A phenylalanine on a strand of the target, a DUF3846 domain-containing protein from Bacillales, sits among several side chains of the starting binder, a 63-residue helical miniprotein. All structures and binding effects described here come from computation, and none has been measured.

Target sequence: MNVYAINFNTKTFKIEADVHEIEYNNLDEQYEKLVELLNAEGLDVIDYNDDIAILVDDRGFEKKNNPVFEVKTEDNISCQLAGKLLFVRNIYNEESTDFGSITPQDVFHLKNNLLIALTGVLENTL

Starting binder: MLTKEQAIKVLSTMSSAIQNGVKSEKELYDFIKEGFKDQPELLEEILEYVEDQLEFYKPYLKQ

Co-folded model of the target and the binder:
Amino acid sequence: MNVYAINFNTKTFKIEADVHEIEYNNLDEQYEKLVELLNAEGLDVIDYNDDIAILVDDRGFEKKNNPVFEVKTEDNISCQLAGKLLFVRNIYNEESTDFGSITPQDVFHLKNNLLIALTGVLENTL
Amino acid sequence: MLTKEQAIKVLSTMSSAIQNGVKSEKELYDFIKEGFKDQPELLEEILEYVEDQLEFYKPYLKQ
């Protein structure tokens, strides 16, 4: 699956925005690969809109050197998110919502419309 | 040259410019110049950093 990622590189001082490809054989492996891509142990989900989810480290505010982003959802709800951000597609099934590939059209939409600001970098705290 | 705190403030200001409806690179640079007019000694370095970050922000400008 393709994943659109946004991060702030604290060594180069650059916003990085790239599409990554991950491969998996089942949903447990998908989860592990997504968490690995976040450099995390677990993830939280915030919907940008019905079709696009934002994945983020569920303990991102506990980690030093993580960027802090303010992000607005498509319906204008502001969120503070810490760490690398992953954008994936929501796939609606009968009893679950699964994650699918971000499309080139989704990436184009996000690059033109996502309201995002770097508001800080977490310091050496617990 | 810029500190981490200065870089964050510049990027935050670029995002603010987008949210305030700037429509061109010229308007973006003008917004940055106004936001940092109190620090004229840093302005050249700030504008160089803006140019280095411009790739991420260009799609918003509808060029």
């Amino acid at each position: 699956m393709n994943v659109y990622a946004i991060n702030f590189n604290t060594k180069t001082f650059k916003i990085e925005a790239d599409v990554h490809e991950i491969e998996y054989n089942n949903l447990d492996e998908q989860y592990e690969k997504l968490v690995e891509l976040l450099n995390a142990e677990g993830l939280d989900v915030i919907d940008y809109n019905d079709d696009i989810a934002i994945l983020v480290d569920d303990r991102g505010f506990e980690k030093k050197n993580n960027p802090v982003f303010e992000v607005k959802t498509e319906d204008n709800i502001s969120c503070q998110l810490a760490g690398k951000l992953l954008f994936v597609r929501n796939i609606y099934n009968e009893e679950s919502t699964d994650f699918g590939s971000i499309t080139p059209q989704d990436v184009f939409h996000l690059k033109n419309n996502l309201l995002i600001a770097l508001t800080g970098v977490l310091e050496n705290t617990l | 040259m810029l500190t981490k705190e200065q870089a964050i403030k510049v990027l935050s200001t670029m995002s603010s410019a987008i949210q305030n409806g700037v429509k061109s690179e010229k308007e973006l640079y003008d917004f940055i110049k106004e936001g940092f007019k109190d620090q004229p000694e840093l302005l050249e370095e700030i504008l160089e950093y803006v140019e280095d970050q411009l790739e991420f922000y260009k799609p918003y400008l509808k060029q």

That phenylalanine is the target's F13. The binder's first helix lies against it and nearby strand residues, including F8, I15 and V121. The third helix runs from F13 to the target's K111–L114 stretch. Each trial edits the best binder so far, called the parent, and is compared with it.

The first trial changes L to I at position 11. With this edit, predicted affinity falls sharply, and no reliable pose emerges. The parent's L11, in the first helix, rests on the target's F8 and I15. Isoleucine is equally hydrophobic but branches next to the backbone, which may suit both the helix and this surface less well.

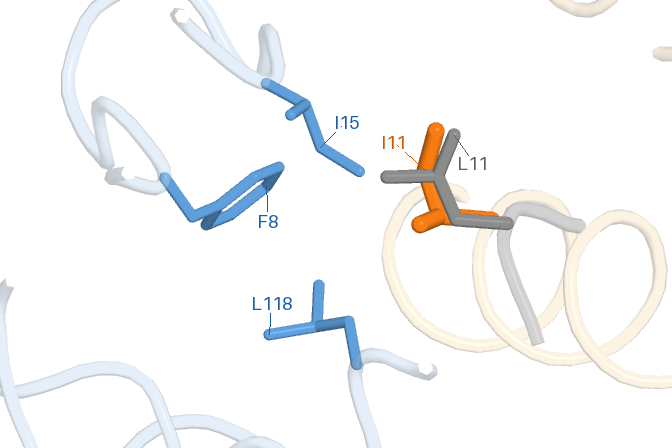
L to I at position 11 near the target's F8, I15 and L118, with the old side chain gray, the new one orange and target residues blue. Dashes in these pictures mark polar contacts in a single prediction; the text follows the consensus of the predictions, so the two can differ.

Next comes L to Q at position 2. Provided this edit is present, the binder's modelled grip stays about the same. Either side chain only grazes the target's F13 from the opening loop, so there is little packing to lose. The binder's I8 also reaches the target's L118, to no evident benefit. The parent is unchanged.

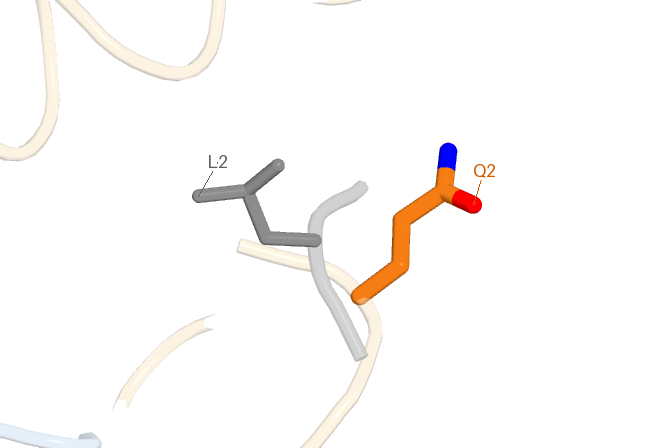
L to Q at position 2, with no target residue close enough to draw.

Here's what F to N at position 56 and P to S at position 59 do together: they greatly lower predicted affinity. No credible complex forms. In the parent's third helix, F56 covers the target's I6, I15, A17 and I116, while P59 leans on its K111. Small polar replacements plausibly leave nonpolar surface uncovered, though the two effects cannot be separated.

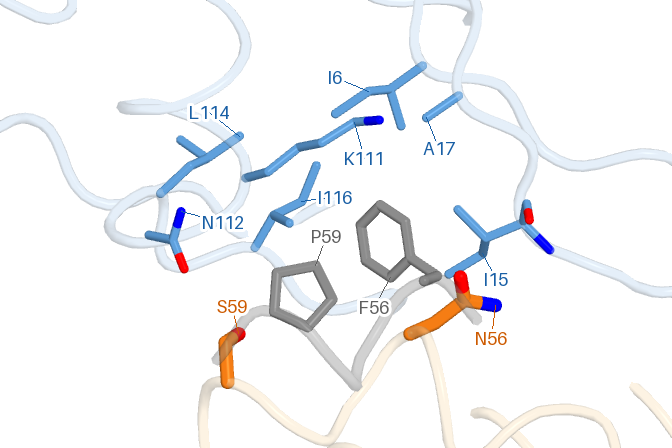
F to N at position 56 and P to S at position 59, near the target's I6, I15, A17, K111 and I116.

Changing K to Y at position 4 probably leaves the binder binding less tightly, the model predicts. From the first helix, K4 lies on the target's F13 and V121 and forms a salt bridge with its E123. Tyrosine keeps the packing and adds the target's T10, but that apparently does not repay the lost charge pair.

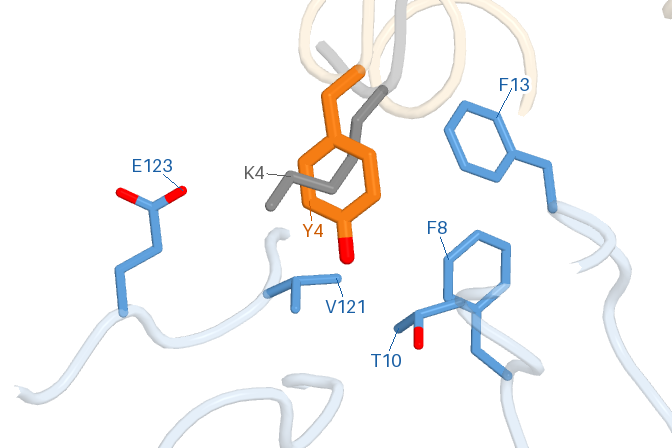
K to Y at position 4, near the target's T10, F13, V121 and E123.

With L to W at position 2 and P to Q at position 59, computed affinity drops steeply. W2 still only brushes the target's F13, while Q59 trades the target's K111 for N112 and N113. The binder shifts, gaining some packing but losing its contacts with the target's G120 and V121 and a hydrogen bond to the I116 backbone. Either edit could be responsible.

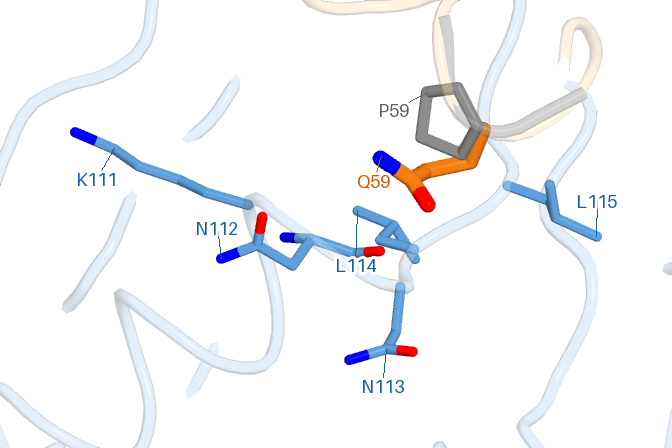
P to Q at position 59 near the target's K111, N112 and N113, with the old binder laid onto the new pose.

Once L to A at position 2 is present, the binder's hold is expected to loosen. Alanine, like leucine and glutamine, makes only glancing contact with the target's F13, so the contacts do not explain the decline.

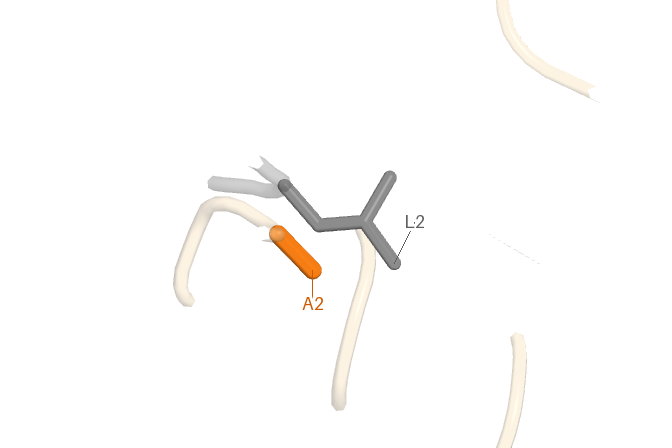
L to A at position 2, with no target residue within drawing range.

Here's what Q to W at position 53 does: it cuts predicted affinity severely. The binder finds no dependable pose. From the third helix, Q53 lies against the target's K14 and hydrogen-bonds to the backbone of F13 and I15. A glutamine amide can both donate and accept hydrogen bonds along a strand edge, which the bulky indole is unlikely to imitate.

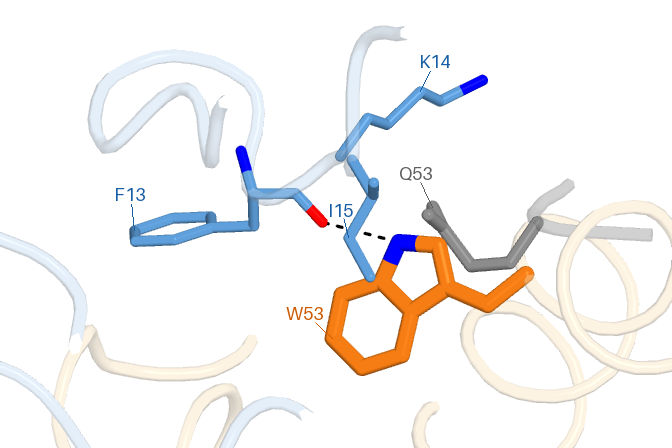
Q to W at position 53, beside the target's F13, K14 and I15.

In the model, Y to R at position 49 probably leaves the binder far more weakly bound. Y49, also in the third helix, both packs on the target's F13 and hydrogen-bonds to its backbone. Arginine bonds to the backbone of T12 as well as F13 but gives up the packing. Elsewhere, two contacts appear, while the first helix loses those with the target's I15, G120 and V121. An extra hydrogen bond seems a poor exchange for the ring.

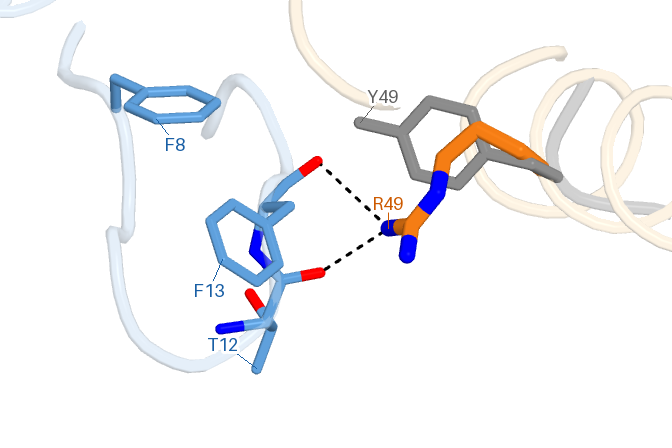
Y to R at position 49, near the target's F8, T12 and F13.

With I to V at position 8, predicted affinity rises. I8, in the first helix, sits against the target's G120 and V121, whereas valine meets its L118. Losing one carbon may let this part of the helix settle more comfortably on the strand. This variant becomes the parent.

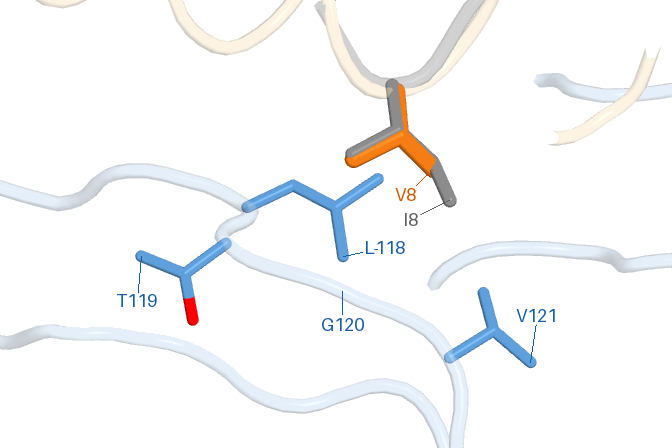
I to V at position 8, facing the target's L118, G120 and V121.

Provided E to M at position 5 and F to E at position 56 are both present, the computed hold loosens drastically. No trustworthy pose remains. The parent's E5 has no lasting contact, while F56 covers the nonpolar patch around the target's I6 and I116. A charge would be costly to bury there, making position 56 the likelier cause, although it is not tested alone.

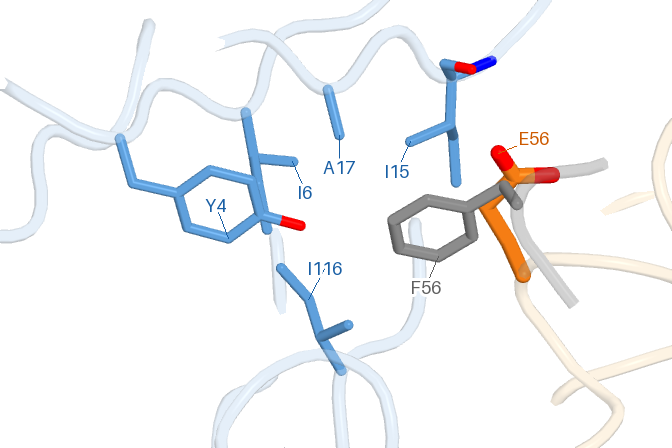
F to E at position 56, near the target's I6, I15, A17 and I116.

Here's what Q to Y at position 53 does to the new parent: it lowers modelled affinity greatly. As with tryptophan, no convincing complex appears. Tyrosine has a hydroxyl, but its rigid ring probably cannot place it where glutamine bonds to the backbone of the target's F13 and I15.

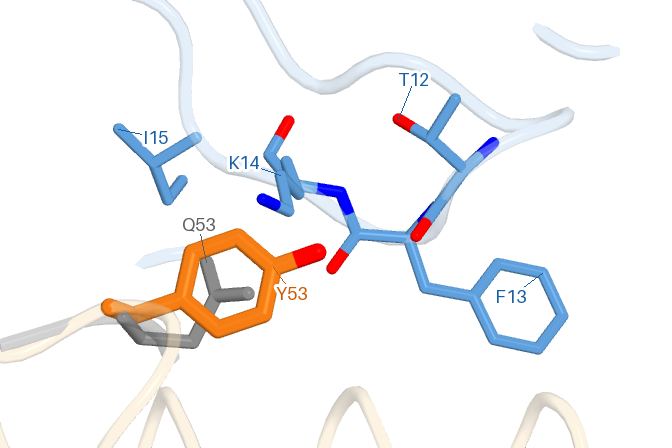
Q to Y at position 53 near the target's F13, K14 and I15, with the variant laid onto the parent's pose.

Changing S to P at position 15 probably leaves a much weaker binder, by prediction. Its placement on the target becomes uncertain. The parent's S15 hydrogen-bonds to the backbone of the target's I116 and touches A117. Proline has neither a hydroxyl nor a backbone NH, so it likely removes that bond and distorts the first helix.

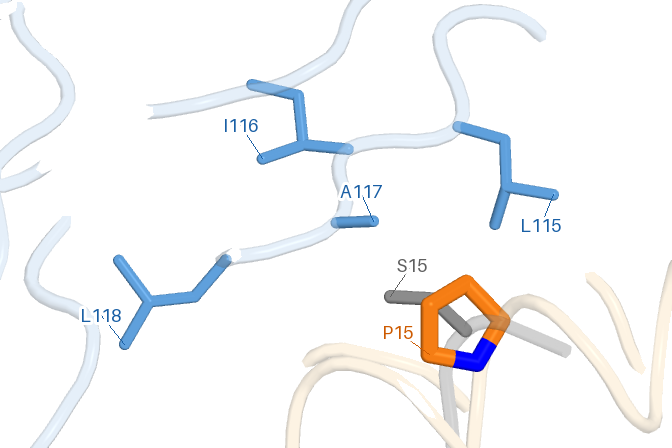
S to P at position 15, beside the target's I116 and A117.

With K to L at position 4, computed affinity increases. Leucine gives up the salt bridge to the target's E123, keeps F13 and V121, and adds F8. Tyrosine loses the same bridge and fares worse than lysine, albeit in an earlier parent, so the benefit seems to lie in how leucine fits this hydrophobic cluster. L4 joins V8 in the parent.

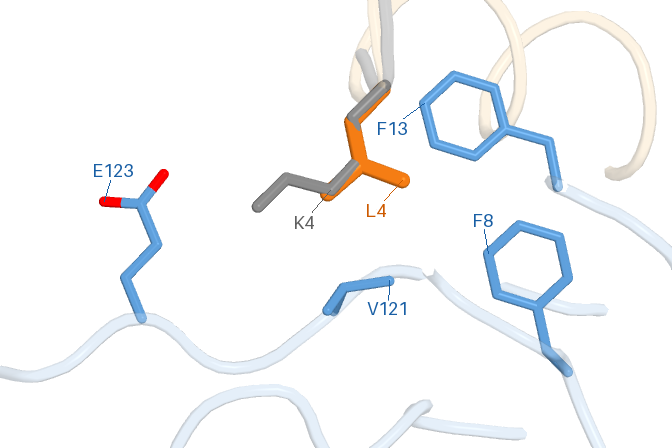
K to L at position 4, near the target's F8, F13, V121 and E123.

When T to Y at position 3 accompanies L to F at position 4, the predicted grip slackens greatly. No pose can be assigned with confidence. The parent's T3, in the opening loop, hardly reaches the target's F13, while L4 nestles against F8, F13 and V121. A ring may fit poorly at position 4, as the earlier tyrosine suggests, but the edit at position 3 could also contribute.

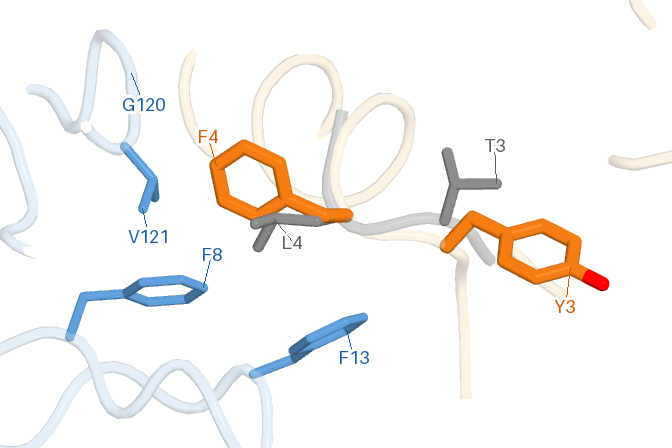
L to F at position 4 and T to Y at position 3 near the target's F8, F13 and V121, with the variant laid onto the parent's pose.

Here's what E to D at position 55 does: it keeps predicted affinity roughly unchanged. Neither acid makes a persistent contact with the target from this spot on the third helix, and the charge is preserved. The parent keeps E55.

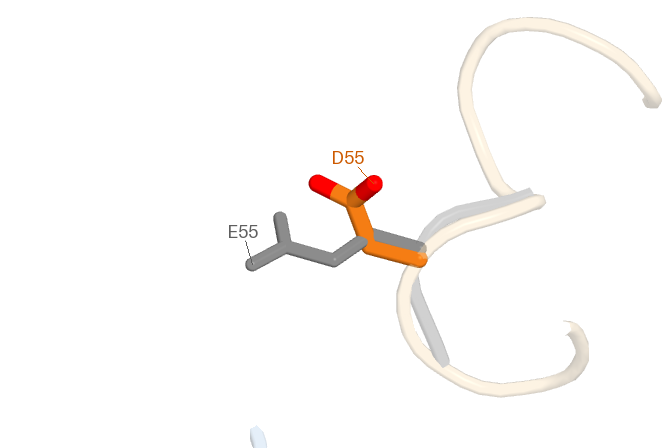
E to D at position 55, with no target residue near enough to show.

Changing Q to N at position 63 probably leaves the modelled binding about as tight as before. This last residue lies in a loop, and neither amide engages the target steadily. The parent stays as it is.

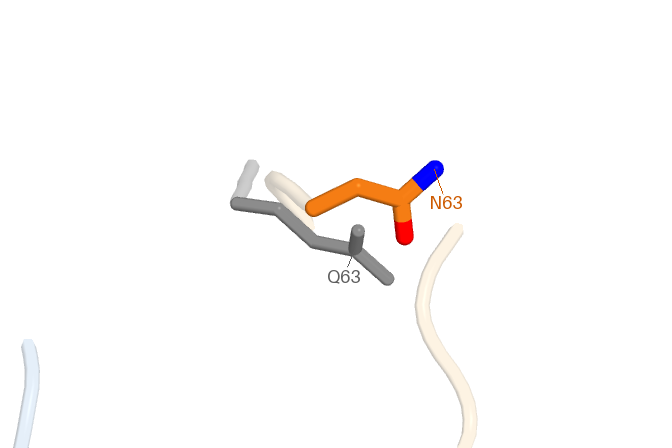
Q to N at position 63, with no target residue close enough to draw.

With L to V at position 11, predicted affinity falls a long way. Valine keeps the target's I15 and picks up L118 but no longer reaches F8. The binder's Q53 also loses its packing on the target's K14 and its bond to the F13 backbone. Both β-branched replacements fare badly, suggesting that leucine's particular shape helps seat the binder.

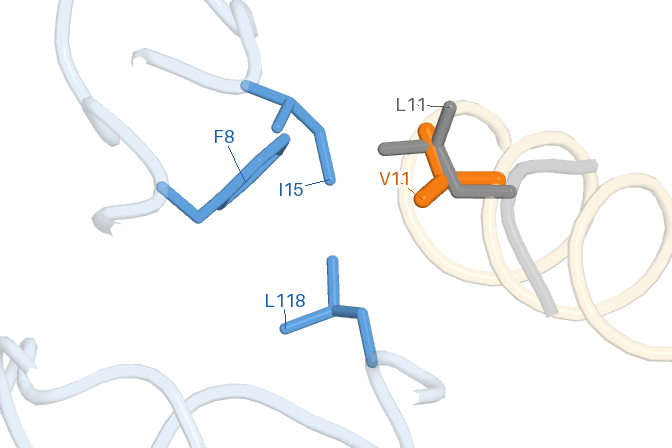
L to V at position 11, near the target's F8, I15 and L118.

Provided Y to K at position 60 and Q to N at position 63 are present, the binder's hold is expected to tighten. Y60, in the third helix, lies on the target's N112, N113 and L114 and bonds to the L114 backbone. Lysine instead hydrogen-bonds to the backbone of L110, K111 and L114, where a target helix ends and free carbonyls can welcome a positive charge. The binder's D52 also gains a salt bridge with the target's K14. N63 still has no steady contact and is neutral alone, so K60 likely supplies the gain. Both edits are carried forward.

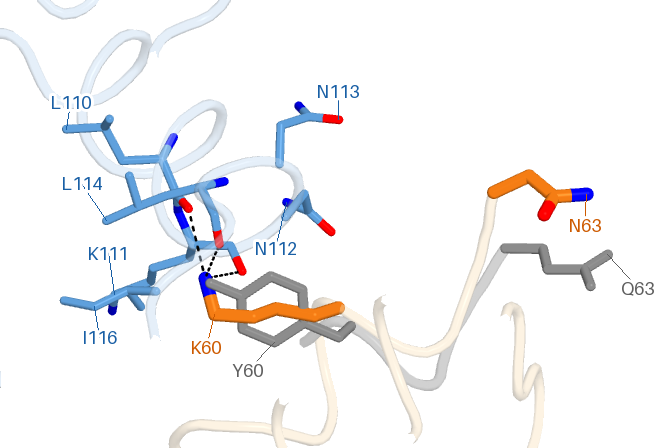
Y to K at position 60 and Q to N at position 63, with the target's L110, K111, N112, N113 and L114.

Here's what Y to F at position 57 does: it leaves computed affinity essentially level. In the third helix, tyrosine just skims the target's I15, while phenylalanine packs against it. The closer contact brings no clear advantage, and Y57 stays.

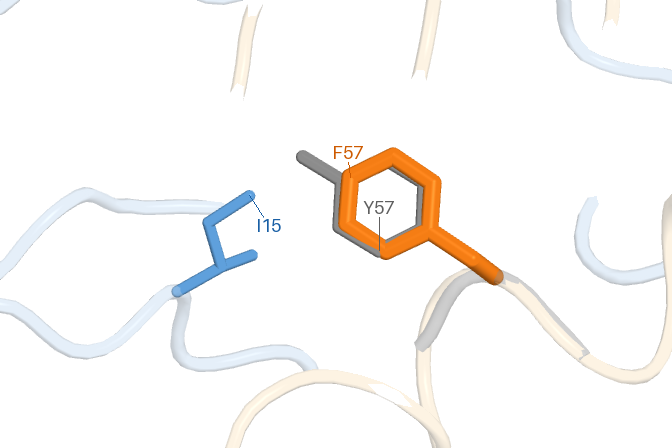
Y to F at position 57, beside the target's I15.

The best design overall carries K to L at position 4, I to V at position 8, Y to K at position 60 and Q to N at position 63. Its interface is modelled with confidence, and its predicted binding is far better than the starting binder's.

Final binder: MLTLEQAVKVLSTMSSAIQNGVKSEKELYDFIKEGFKDQPELLEEILEYVEDQLEFYKPKLKN

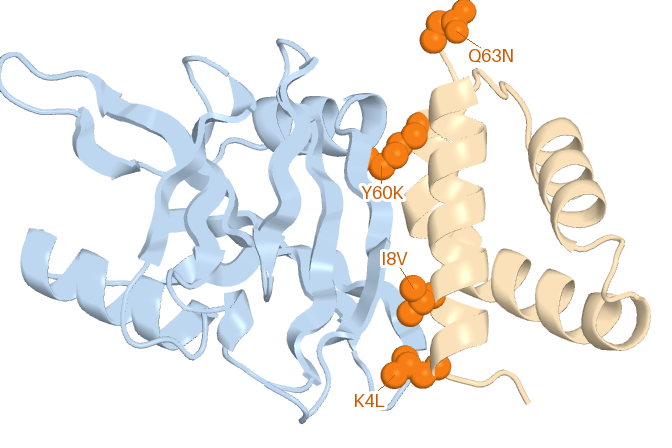
The whole final complex, with the target pale blue, the binder pale orange and side chains that differ from the start as orange spheres.

Against this target, the predictions favor closely fitting aliphatic side chains on the binder's first helix: L4 on the target's F8, F13 and V121, V8 on its L118, and L11 on its F8 and I15. On the third helix they favor aromatic rings, with Y49 on the target's F13 and F56 over its I6, I15, A17 and I116.

They also favor polar groups that reach the target's backbone: the binder's S15 to I116, Y49 to F13, Q53 to I15, and K60 to L110, K111 and L114. Conservative changes at binder positions 55, 57 and 63 matter little. The predictions argue against β-branching at position 11, proline at 15, arginine at 49, aromatics at 4 or 53, and alanine at 2. Less certainly, since those edits come in pairs, they discourage polar or charged residues at 56 and replacing the proline at 59.